The target is a START domain-containing protein from a Planctomycetota bacterium, related to COQ10, a family known for binding coenzyme Q. The binder is a nanobody, a single antibody domain that reaches its target mainly through three loops, CDR1, CDR2 and CDR3. No laboratory measurements were made: the structures and the binding effects described here are all computational predictions.

Target sequence: MYRASREFVEDQVPPEVLLDVVYDVAAYPQFVRGVRRVEVLEDDGQRVLARFTAGVAGLEFQYTLECERDERAVRWRRVAGDFRAAEGRLVHLGGQRFLYENAMDPGFAVPGFAVRFVLERSLPRLIREFRERARERVAQPGAPPGR

The site combines a helix with neighboring strands and loops. The helix offers greasy residues (F113, A114, F117, V118) and then turns polar and basic (R121, S122, R125). Beside it lie strand residues V56, L59, E60, F61 and Q62, and loop residues R33, A57, D82, F108, A109, V110 and P111. A binder here meets a largely nonpolar surface with charges around its edges.

Starting nanobody: EVQLVESGGGLVQAGDSLRLSCTASGRTSSIIINAWFRQAPGKEREFVSVILEELDLTDYADSVRGRFSISADSAKNTVYLQMNSLKPEDTAVYYCAVITIRGRGYGGRFGAPLHWGQGTQVTVSS

Computed backbone of the complex, before any changes:
């Protein structure tokens, strides 16, 4: 299992808006690079089960994530599909501080430096994409959110 | 089925710059990650730099960060390593490496083998 994490500050949106953006997986194809399609299978407002189609170098990966949220965090784990394991979380640490973590096991032989590279270096970009989306949502609140 | 040819090595003085090139041929559409490694005499091969161009991701070993820059020209199947402010400790054989990925998603099998070039010598004199 390869792991990467990053603490960051987001001071321009309420913390709950950033958590809402991360929980809203159906919107990821609009702003998360590499996510091509998300099909929501179940969603009760606190738990979403969704099938992701993500691409790199002309290949597509398909996997199903279970995402759960509460007032402080969104957490996810792979329950089916490609890879052996994937999990992560975004946690509000208090104030305007957050912790983003991802972990994965590809389930096939990959050089370790490459898995660490992709996992660690994609975090700043993912965090930027989520932060930018949250700021857009605050600036233009006309889109209907999930609860 | 992927072949890699490095070029651009040579003898330079400390403070000089060099640009290494790595040109790939064969099944180049399967390349997902390009990297540079180096091996100094009597030492193990060590990581220098890596790029995944499609996702705009790069990384560097701490010993070269700020001095070396990796880039790619996908139209030419070529990856470059720009080496500035060279030091004697950068003396090594530099190896181009690629990771290809094969297989189908949706429950298919994947392989992600690593391929190496033959290396190019860089010597930095003081």
């Amino acid at each position: 299992m390869y792991r990467a994490s990053r603490e960051f500050v987001e001071d321009q949106v309420p913390p709950e808006v950033l958590l809402d953006v991360v929980y809203d997986v159906a919107a990821y194809p609009q702003f998360v690079r590499g996510v091509r399609r998300v099909e929501v299978l179940e969603d009760d407002g606190q738990r979403v089960l969704a099938r992701f189609t993500a691409g790199v170098a002309g290949l597509e990966f398909q996997y199903t994530l279970e995402c759960e949220r509460d007032e402080r965090a969104v957490r996810w784990r792979r329950v089916a599909g490609d890879f052996r394991a994937a999990e992560g979380r975004l946690v509000h640490l208090g104030g305007q501080r957050f912790l983003y973590e991802n972990a994965m096991d590809p389930g096939f032989a990959v050089p370790g430096f490459a898995v660490r590279f992709v996992l660690e270096r994609s975090l700043p970009r993912l965090i930027r994409e989520f932060r930018e989306r949250a700021r857009e949502r605050v600036a233009q609140p006309g889109a209907p959110p999930g609860r | 089925e992927v072949q890699l040819v490095e070029s651009g090595g040579g003898l330079v003085q400390a403070g000089d710059s060099l640009r290494l090139s790595c040109t790939a041929s064969g099944r180049t559409s399967s390349i997902i990650i390009n990297a540079w490694f180096r091996q100094a005499p009597g030492k193990e091969r060590e990581f220098v730099s890596v790029i995944l161009e499609e996702l705009d991701l790069t990384d560097y070993a701490d010993s070269v960060r700020g001095r070396f820059s990796i880039s790619a020209d996908s139209a030419k199947n070529t990856v470059y390593l720009q080496m500035n402010s060279l030091k004697p400790e950068d003396t090594a054989v530099y190896y181009c490496a690629v990771i290809t990925i094969r297989g189908r998603g949706y429950g298919g099998r994947f392989g992600a083998p690593l391929h190496w070039g033959q290396g190019t010598q860089v010597t930095v004199s003081s």

Residues are numbered sequentially along each chain, not by an antibody scheme. Each round changed the best design so far, called the parent.

## Round 1: V50N and L114F

The mutations V50N in CDR2 and L114F in CDR3 are together predicted to destabilize the complex strongly, so the starting design remained the parent. V50 had touched the target's F113 and F117; N50 kept only F117. F114 still reached P111 and F113, as L114 had, but the binder's A35 lost F113. A likely factor is N50's polar side chain, poorly suited to a greasy patch, though the pair was not separated.

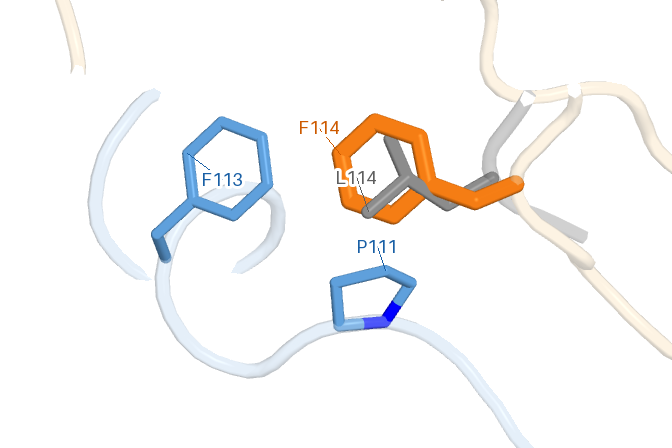
L114F beside the target's P111 and F113, with the old side chain in gray, the new one in orange and the target in blue. The close-ups each come from a single predicted structure, whose polar contacts are dashed; the text goes by what most predictions agree on, which may be fewer bonds.

## Round 2: I99F and Y106I

Both mutations, I99F and Y106I, fell in CDR3, and the pair is predicted to destabilize the complex by a wide margin. The parent was kept. I99 had rested against the target's P111 and F113, while Y106 had made a hydrogen bond to D82 through its backbone. The model gave no reliable placement for the changed binder, so its new contacts can't be read. One possibility is that F99's bulky ring crowded the spot I99 had filled.

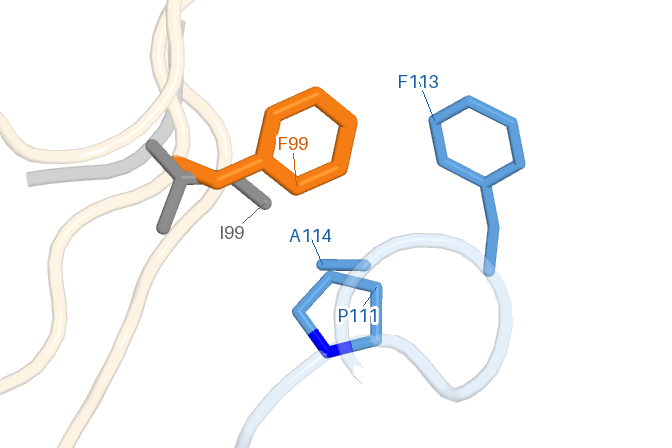
I99F near the target's P111, F113 and A114.

## Round 3: V50L, T58M and I99L

V50L and T58M in CDR2, joined by I99L in CDR3, are predicted to destabilize the complex greatly, leaving the parent unchanged. L50 still met the target's F113 and F117, and M58, like T58, only brushed F117 and R121. L99 kept P111 but lost F113. Elsewhere, A35 let go of F113 and I101 of F61. The longer L50 may have shifted its neighbors, but the three changes can't be told apart.

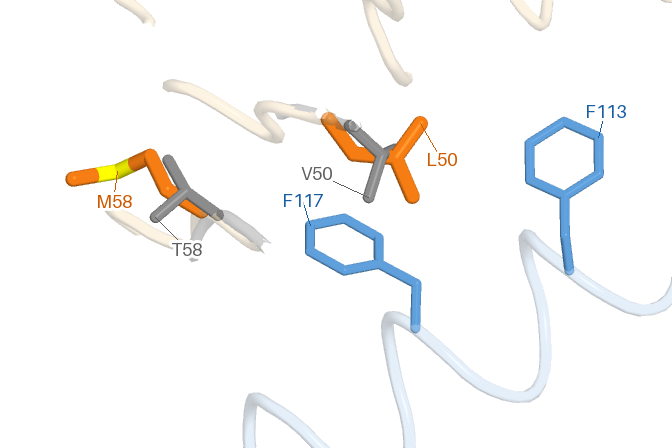
V50L and T58M facing the target's F113 and F117.

## Round 4: L57N and G111P

With L57N in CDR2 and G111P in CDR3, the complex is predicted to be heavily destabilized, and the parent stood. L57 had lain across the target's F117, R121 and S122, whereas G111 had only light contact with F108. The changed design had no dependable pose to inspect. Replacing a greasy side chain with a polar amide beside F117 probably hurt, but proline's rigidity at 111 could also have contributed.

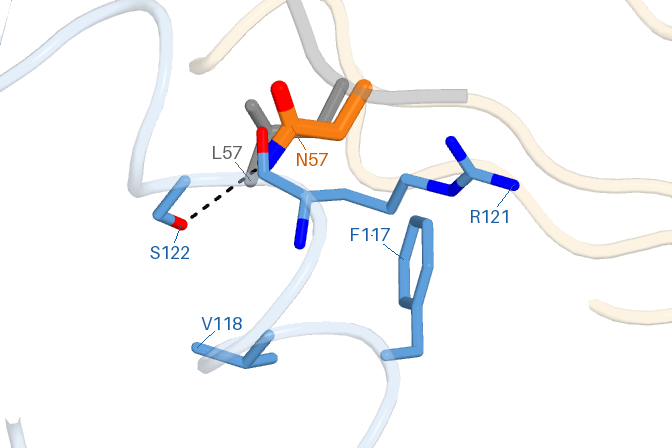
L57N near the target's F117, V118, R121 and S122.

## Round 5: A35K and E54K

A35K in CDR1 and E54K in CDR2 brought in two lysines, and they are predicted to destabilize the complex severely. Neither was carried forward. A35 had touched the target's F113; E54 had touched V56, and its side chain had hydrogen-bonded to the backbone of A57. No trustworthy bound arrangement emerged for the new version. A long, charged side chain is an unlikely match for the greasy surface at F113, which may be part of the reason.

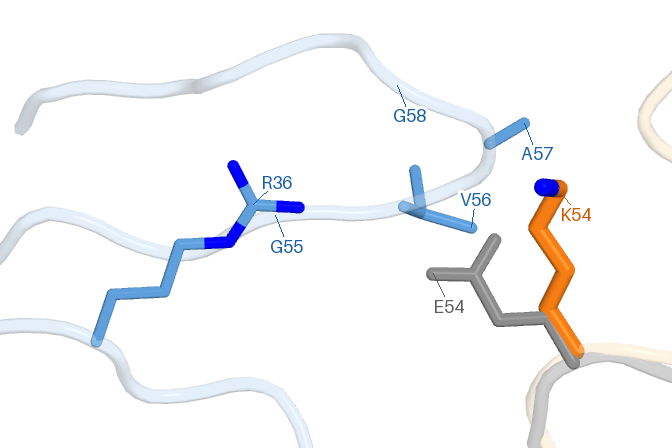
E54K laid onto the earlier design's pose, near the target's R36, G55, V56, A57 and G58.

## Round 6: L55V, G105V and F110Y

L55V in CDR2, with G105V and F110Y in CDR3, is predicted to destabilize the complex markedly, so the parent did not change. V55 kept its contact with the target's R33 and its backbone hydrogen bond to R125, but no longer packed against R125. V105 lost G105's faint contact with E60 and D82. Y110 exchanged contact with D82 for a side-chain hydrogen bond to the backbone of E60, while I101 lost F61. The shorter V55 may simply cover less of the target.

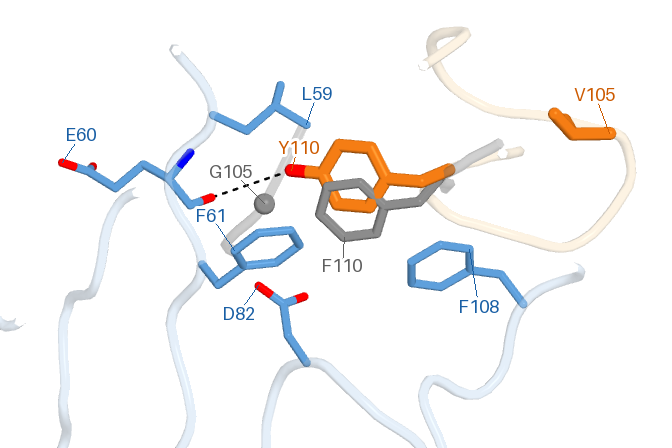
F110Y and G105V near the target's L59, E60, F61, D82 and F108.

## Round 7: E54W, D59A and L114M

E54W and D59A in CDR2, plus L114M in CDR3, are predicted to destabilize the complex by a large amount. The parent was retained. W54 still touched the target's V56 but lost E54's hydrogen bond to the backbone of A57. A59 kept F117 and lost R121, while M114 held both P111 and F113. Removing the negative charge of D59 near the positive R121 is a plausible cost, though not an isolated one.

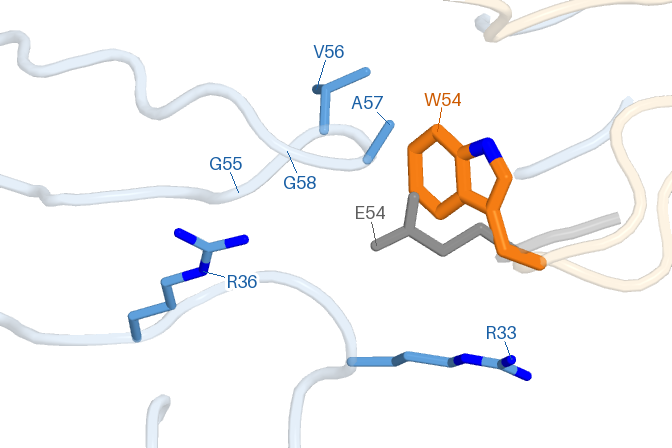
E54W near the target's R33, R36, G55, V56, A57 and G58.

## Round 8: V50F, I101V and F110D

V50F in CDR2 and I101V and F110D in CDR3 are predicted to destabilize the complex drastically, and none was kept. V50 had touched the target's F113 and F117, I101 had met L59, F61 and F108, and F110 had sat against F61, D82 and F108. The model could not place the new version with confidence. D110 likely suffers twice: it is charged among aromatic residues, and it repeats the negative charge of D82.

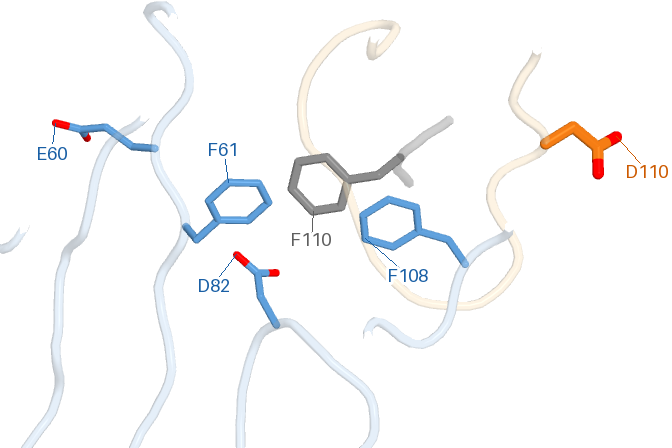
F110D laid onto the earlier design's pose, near the target's E60, F61, D82 and F108.

## Round 9: S30G and I99V

S30G in CDR1 and I99V in CDR3 are predicted to stabilize the complex, and the pair became part of the new parent. S30 had no steady contact, while G30 lightly touched the target's A57 and L59. V99 still met P111 and F113. Nearby, I31 gained V56, L59 and F61, although F47 lost F113, L55 lost R33 and I101 lost L59. The new greasy contacts of I31 may outweigh those losses; which mutation brought them is unknown.

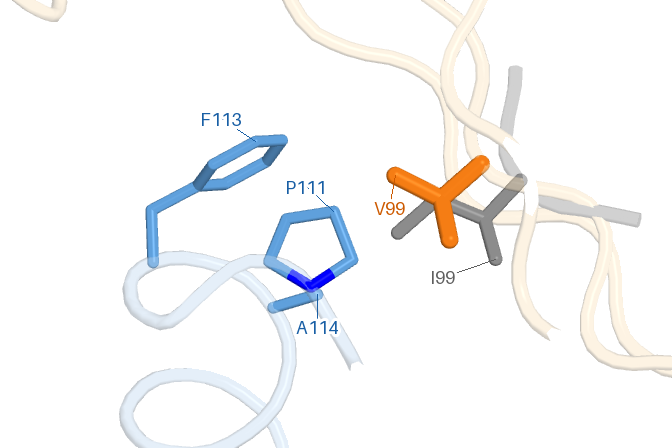
I99V beside the target's P111, F113 and A114.

## Round 10: L57D, T58D and V99E

L57D and T58D in CDR2, with V99E in CDR3, added three acidic residues and are predicted to destabilize the complex severely. The round 9 design stayed the parent. L57 had covered the target's F117, R121 and S122, T58 had grazed F117 and R121, and V99 had met P111 and F113. No credible pose was available afterward. Despite the arginines nearby, charge probably fits badly where L57 and V99 meet phenylalanines.

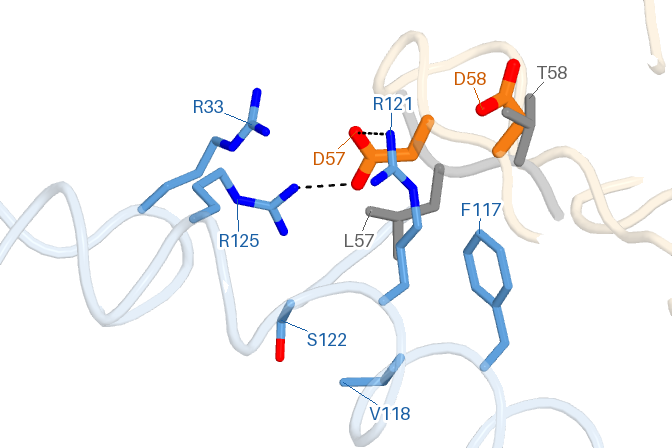
L57D and T58D near the target's R33, F117, V118, R121, S122 and R125.

## Round 11: L52S, T58S and F110Y

L52S and T58S in CDR2, together with F110Y in CDR3, are predicted to leave the complex's stability about the same, so the parent was not replaced. S52 still touched the target's F117, and S58 grazed F117 and R121 as before. Y110 kept F61, D82 and F108 and added a hydrogen bond to D82. I33 gained A114 and L55 gained V118, but I31 lost F61 and I101 lost F108. Gains and losses may roughly cancel.

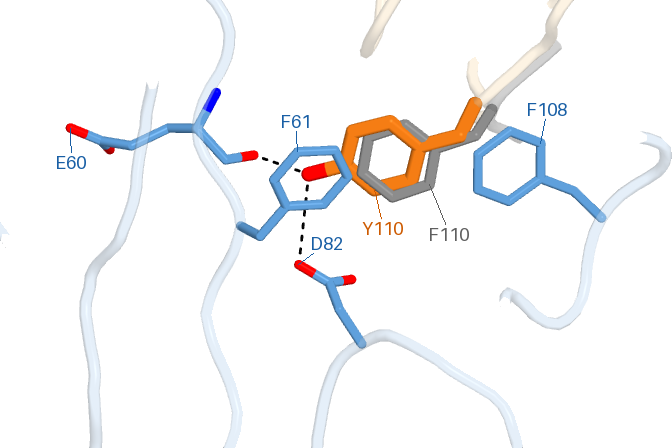
F110Y near the target's E60, F61, D82 and F108.

## Round 12: L52S, E53A and F110Y

This round paired L52S and F110Y again, now with E53A in CDR2 and without T58S. The set is predicted to destabilize the complex strongly, and the parent held. S52 kept the target's F117, and Y110 again bonded to D82. E53 had no steady contact, nor did A53. E54 lost its backbone hydrogen bond to R33, and I31 lost F61. These contacts don't explain the large gap from round 11.

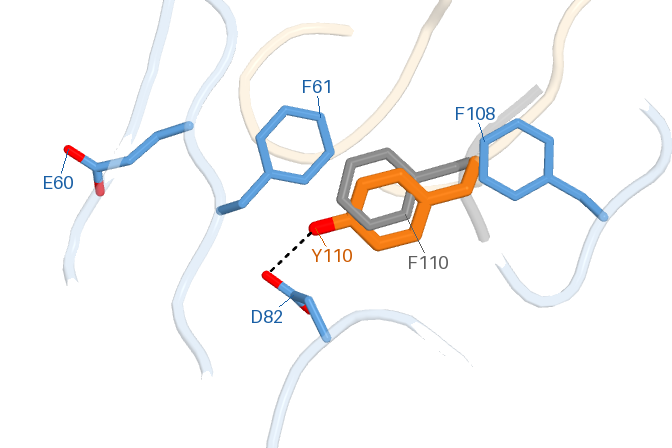
F110Y, this time alongside E53A, near the target's E60, F61, D82 and F108.

## Round 13: D59N, R102G and A112F

D59N in CDR2, with R102G and A112F in CDR3, is predicted to destabilize the complex substantially, so the parent carried on. N59 still touched the target's F117 and R121, but without D59's negative charge. G102 lost a faint contact with L59. F112 gave up V110 and only skimmed A109, perhaps because its large ring did not fit where a small alanine had.

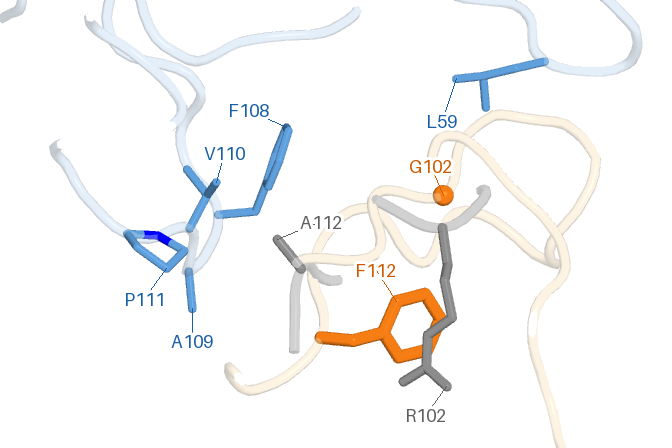
A112F and R102G near the target's L59, F108, A109, V110 and P111.

## Round 14: L52S, E54D and G111T

L52S and E54D in CDR2, with G111T in CDR3, are predicted to stabilize the complex, and all three entered the new parent. S52 kept the target's F117. D54 kept A57 but lost E54's backbone hydrogen bond to R33, and T111 grazed F108 just as G111 had. L55 gained V118, V99 gained A114, and Y106 regained a backbone hydrogen bond to D82, while R104 lost its salt bridge with D82. The added greasy contacts may help, but no single mutation can claim the gain.

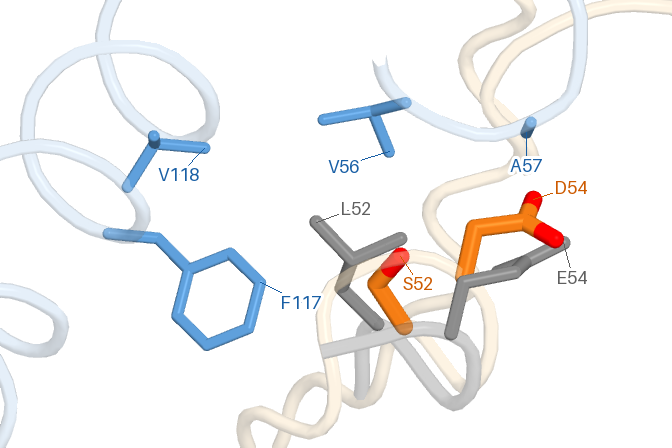
E54D and L52S near the target's V56, A57, F117 and V118.

## Round 15: L57I and L114Y

L57I in CDR2 and L114Y in CDR3 are predicted to destabilize the complex considerably, and the round 14 design remained the parent. I57 kept the target's F117 and R121 but lost S122. Y114 kept P111 and lost F113, and F110 lost L59. The bulkier, more polar tyrosine may sit less comfortably than leucine, though L57I could share the blame.

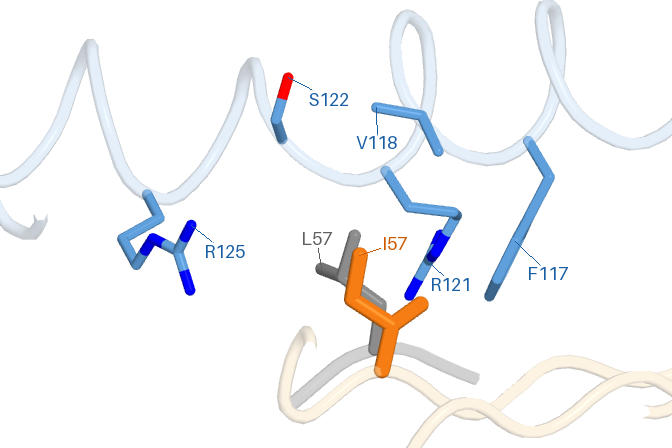
L57I near the target's F117, V118, R121, S122 and R125.

## Round 16: G30L and D59A

G30L in CDR1 and D59A in CDR2 are predicted to destabilize the complex sharply, so the parent stood. L30 swapped a light touch on the target's A57 for one on L59, while I31 lost both V56 and L59. A59 still met F117 and R121, but D56 lost its salt bridge with R33. Losing D59's charge beside R121 may again matter, although G30L clouds the reading.

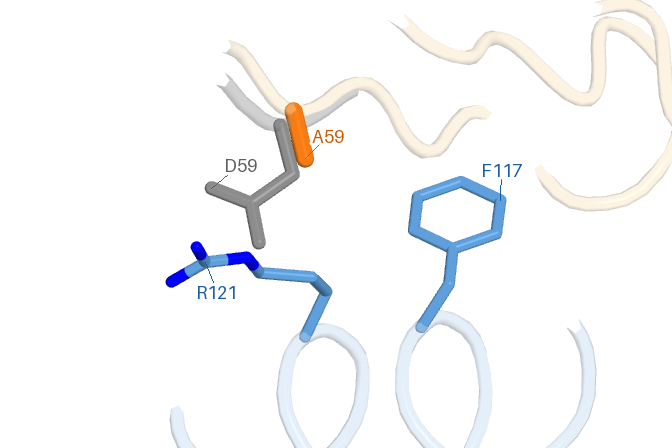
D59A near the target's F117 and R121.

The best design overall is therefore the one from round 14, carrying S30G, L52S, E54D, I99V and G111T. It is predicted to bind better than the start.

Final nanobody: EVQLVESGGGLVQAGDSLRLSCTASGRTSGIIINAWFRQAPGKEREFVSVISEDLDLTDYADSVRGRFSISADSAKNTVYLQMNSLKPEDTAVYYCAVVTIRGRGYGGRFTAPLHWGQGTQVTVSS

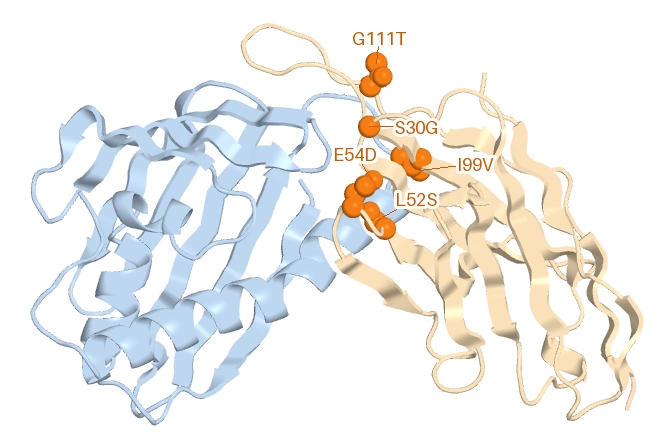
The whole final complex, with the target in pale blue, the binder in pale orange and the side chains that differ from the start as orange spheres.

## What this target wants from a binder

The predictions favor a greasy core around the target's F113 and F117. Binder positions 50, 57, 99 and 114 carry much of it, and they appear particular about shape as well as polarity. Valine at 50 and 99 and leucine at 57 and 114 are in the best design, and every other replacement tried at 50, 57 and 114 came in a losing set. At 99, valine arrived with a gain, while phenylalanine, leucine and glutamate did not. Position 52 tolerates a small serine.

Around that core, the predictions favor acidic side chains facing the arginines: D56 pairs with R33, and D59 sits by R121. Every set that removed D59's charge lost. Position 54 accepted aspartate, but not lysine or tryptophan in the sets tried. Near F61, D82 and F108, an aromatic residue at 110 looks suitable; tyrosine gave mixed results and aspartate came with a heavy loss. A small residue at 112 also seems wise.

What to avoid, then, is charge against the phenylalanines, extra bulk at tight positions, and loss of the acidic residues near the arginines. Most mutations were tested in groups, so these are leanings rather than rules.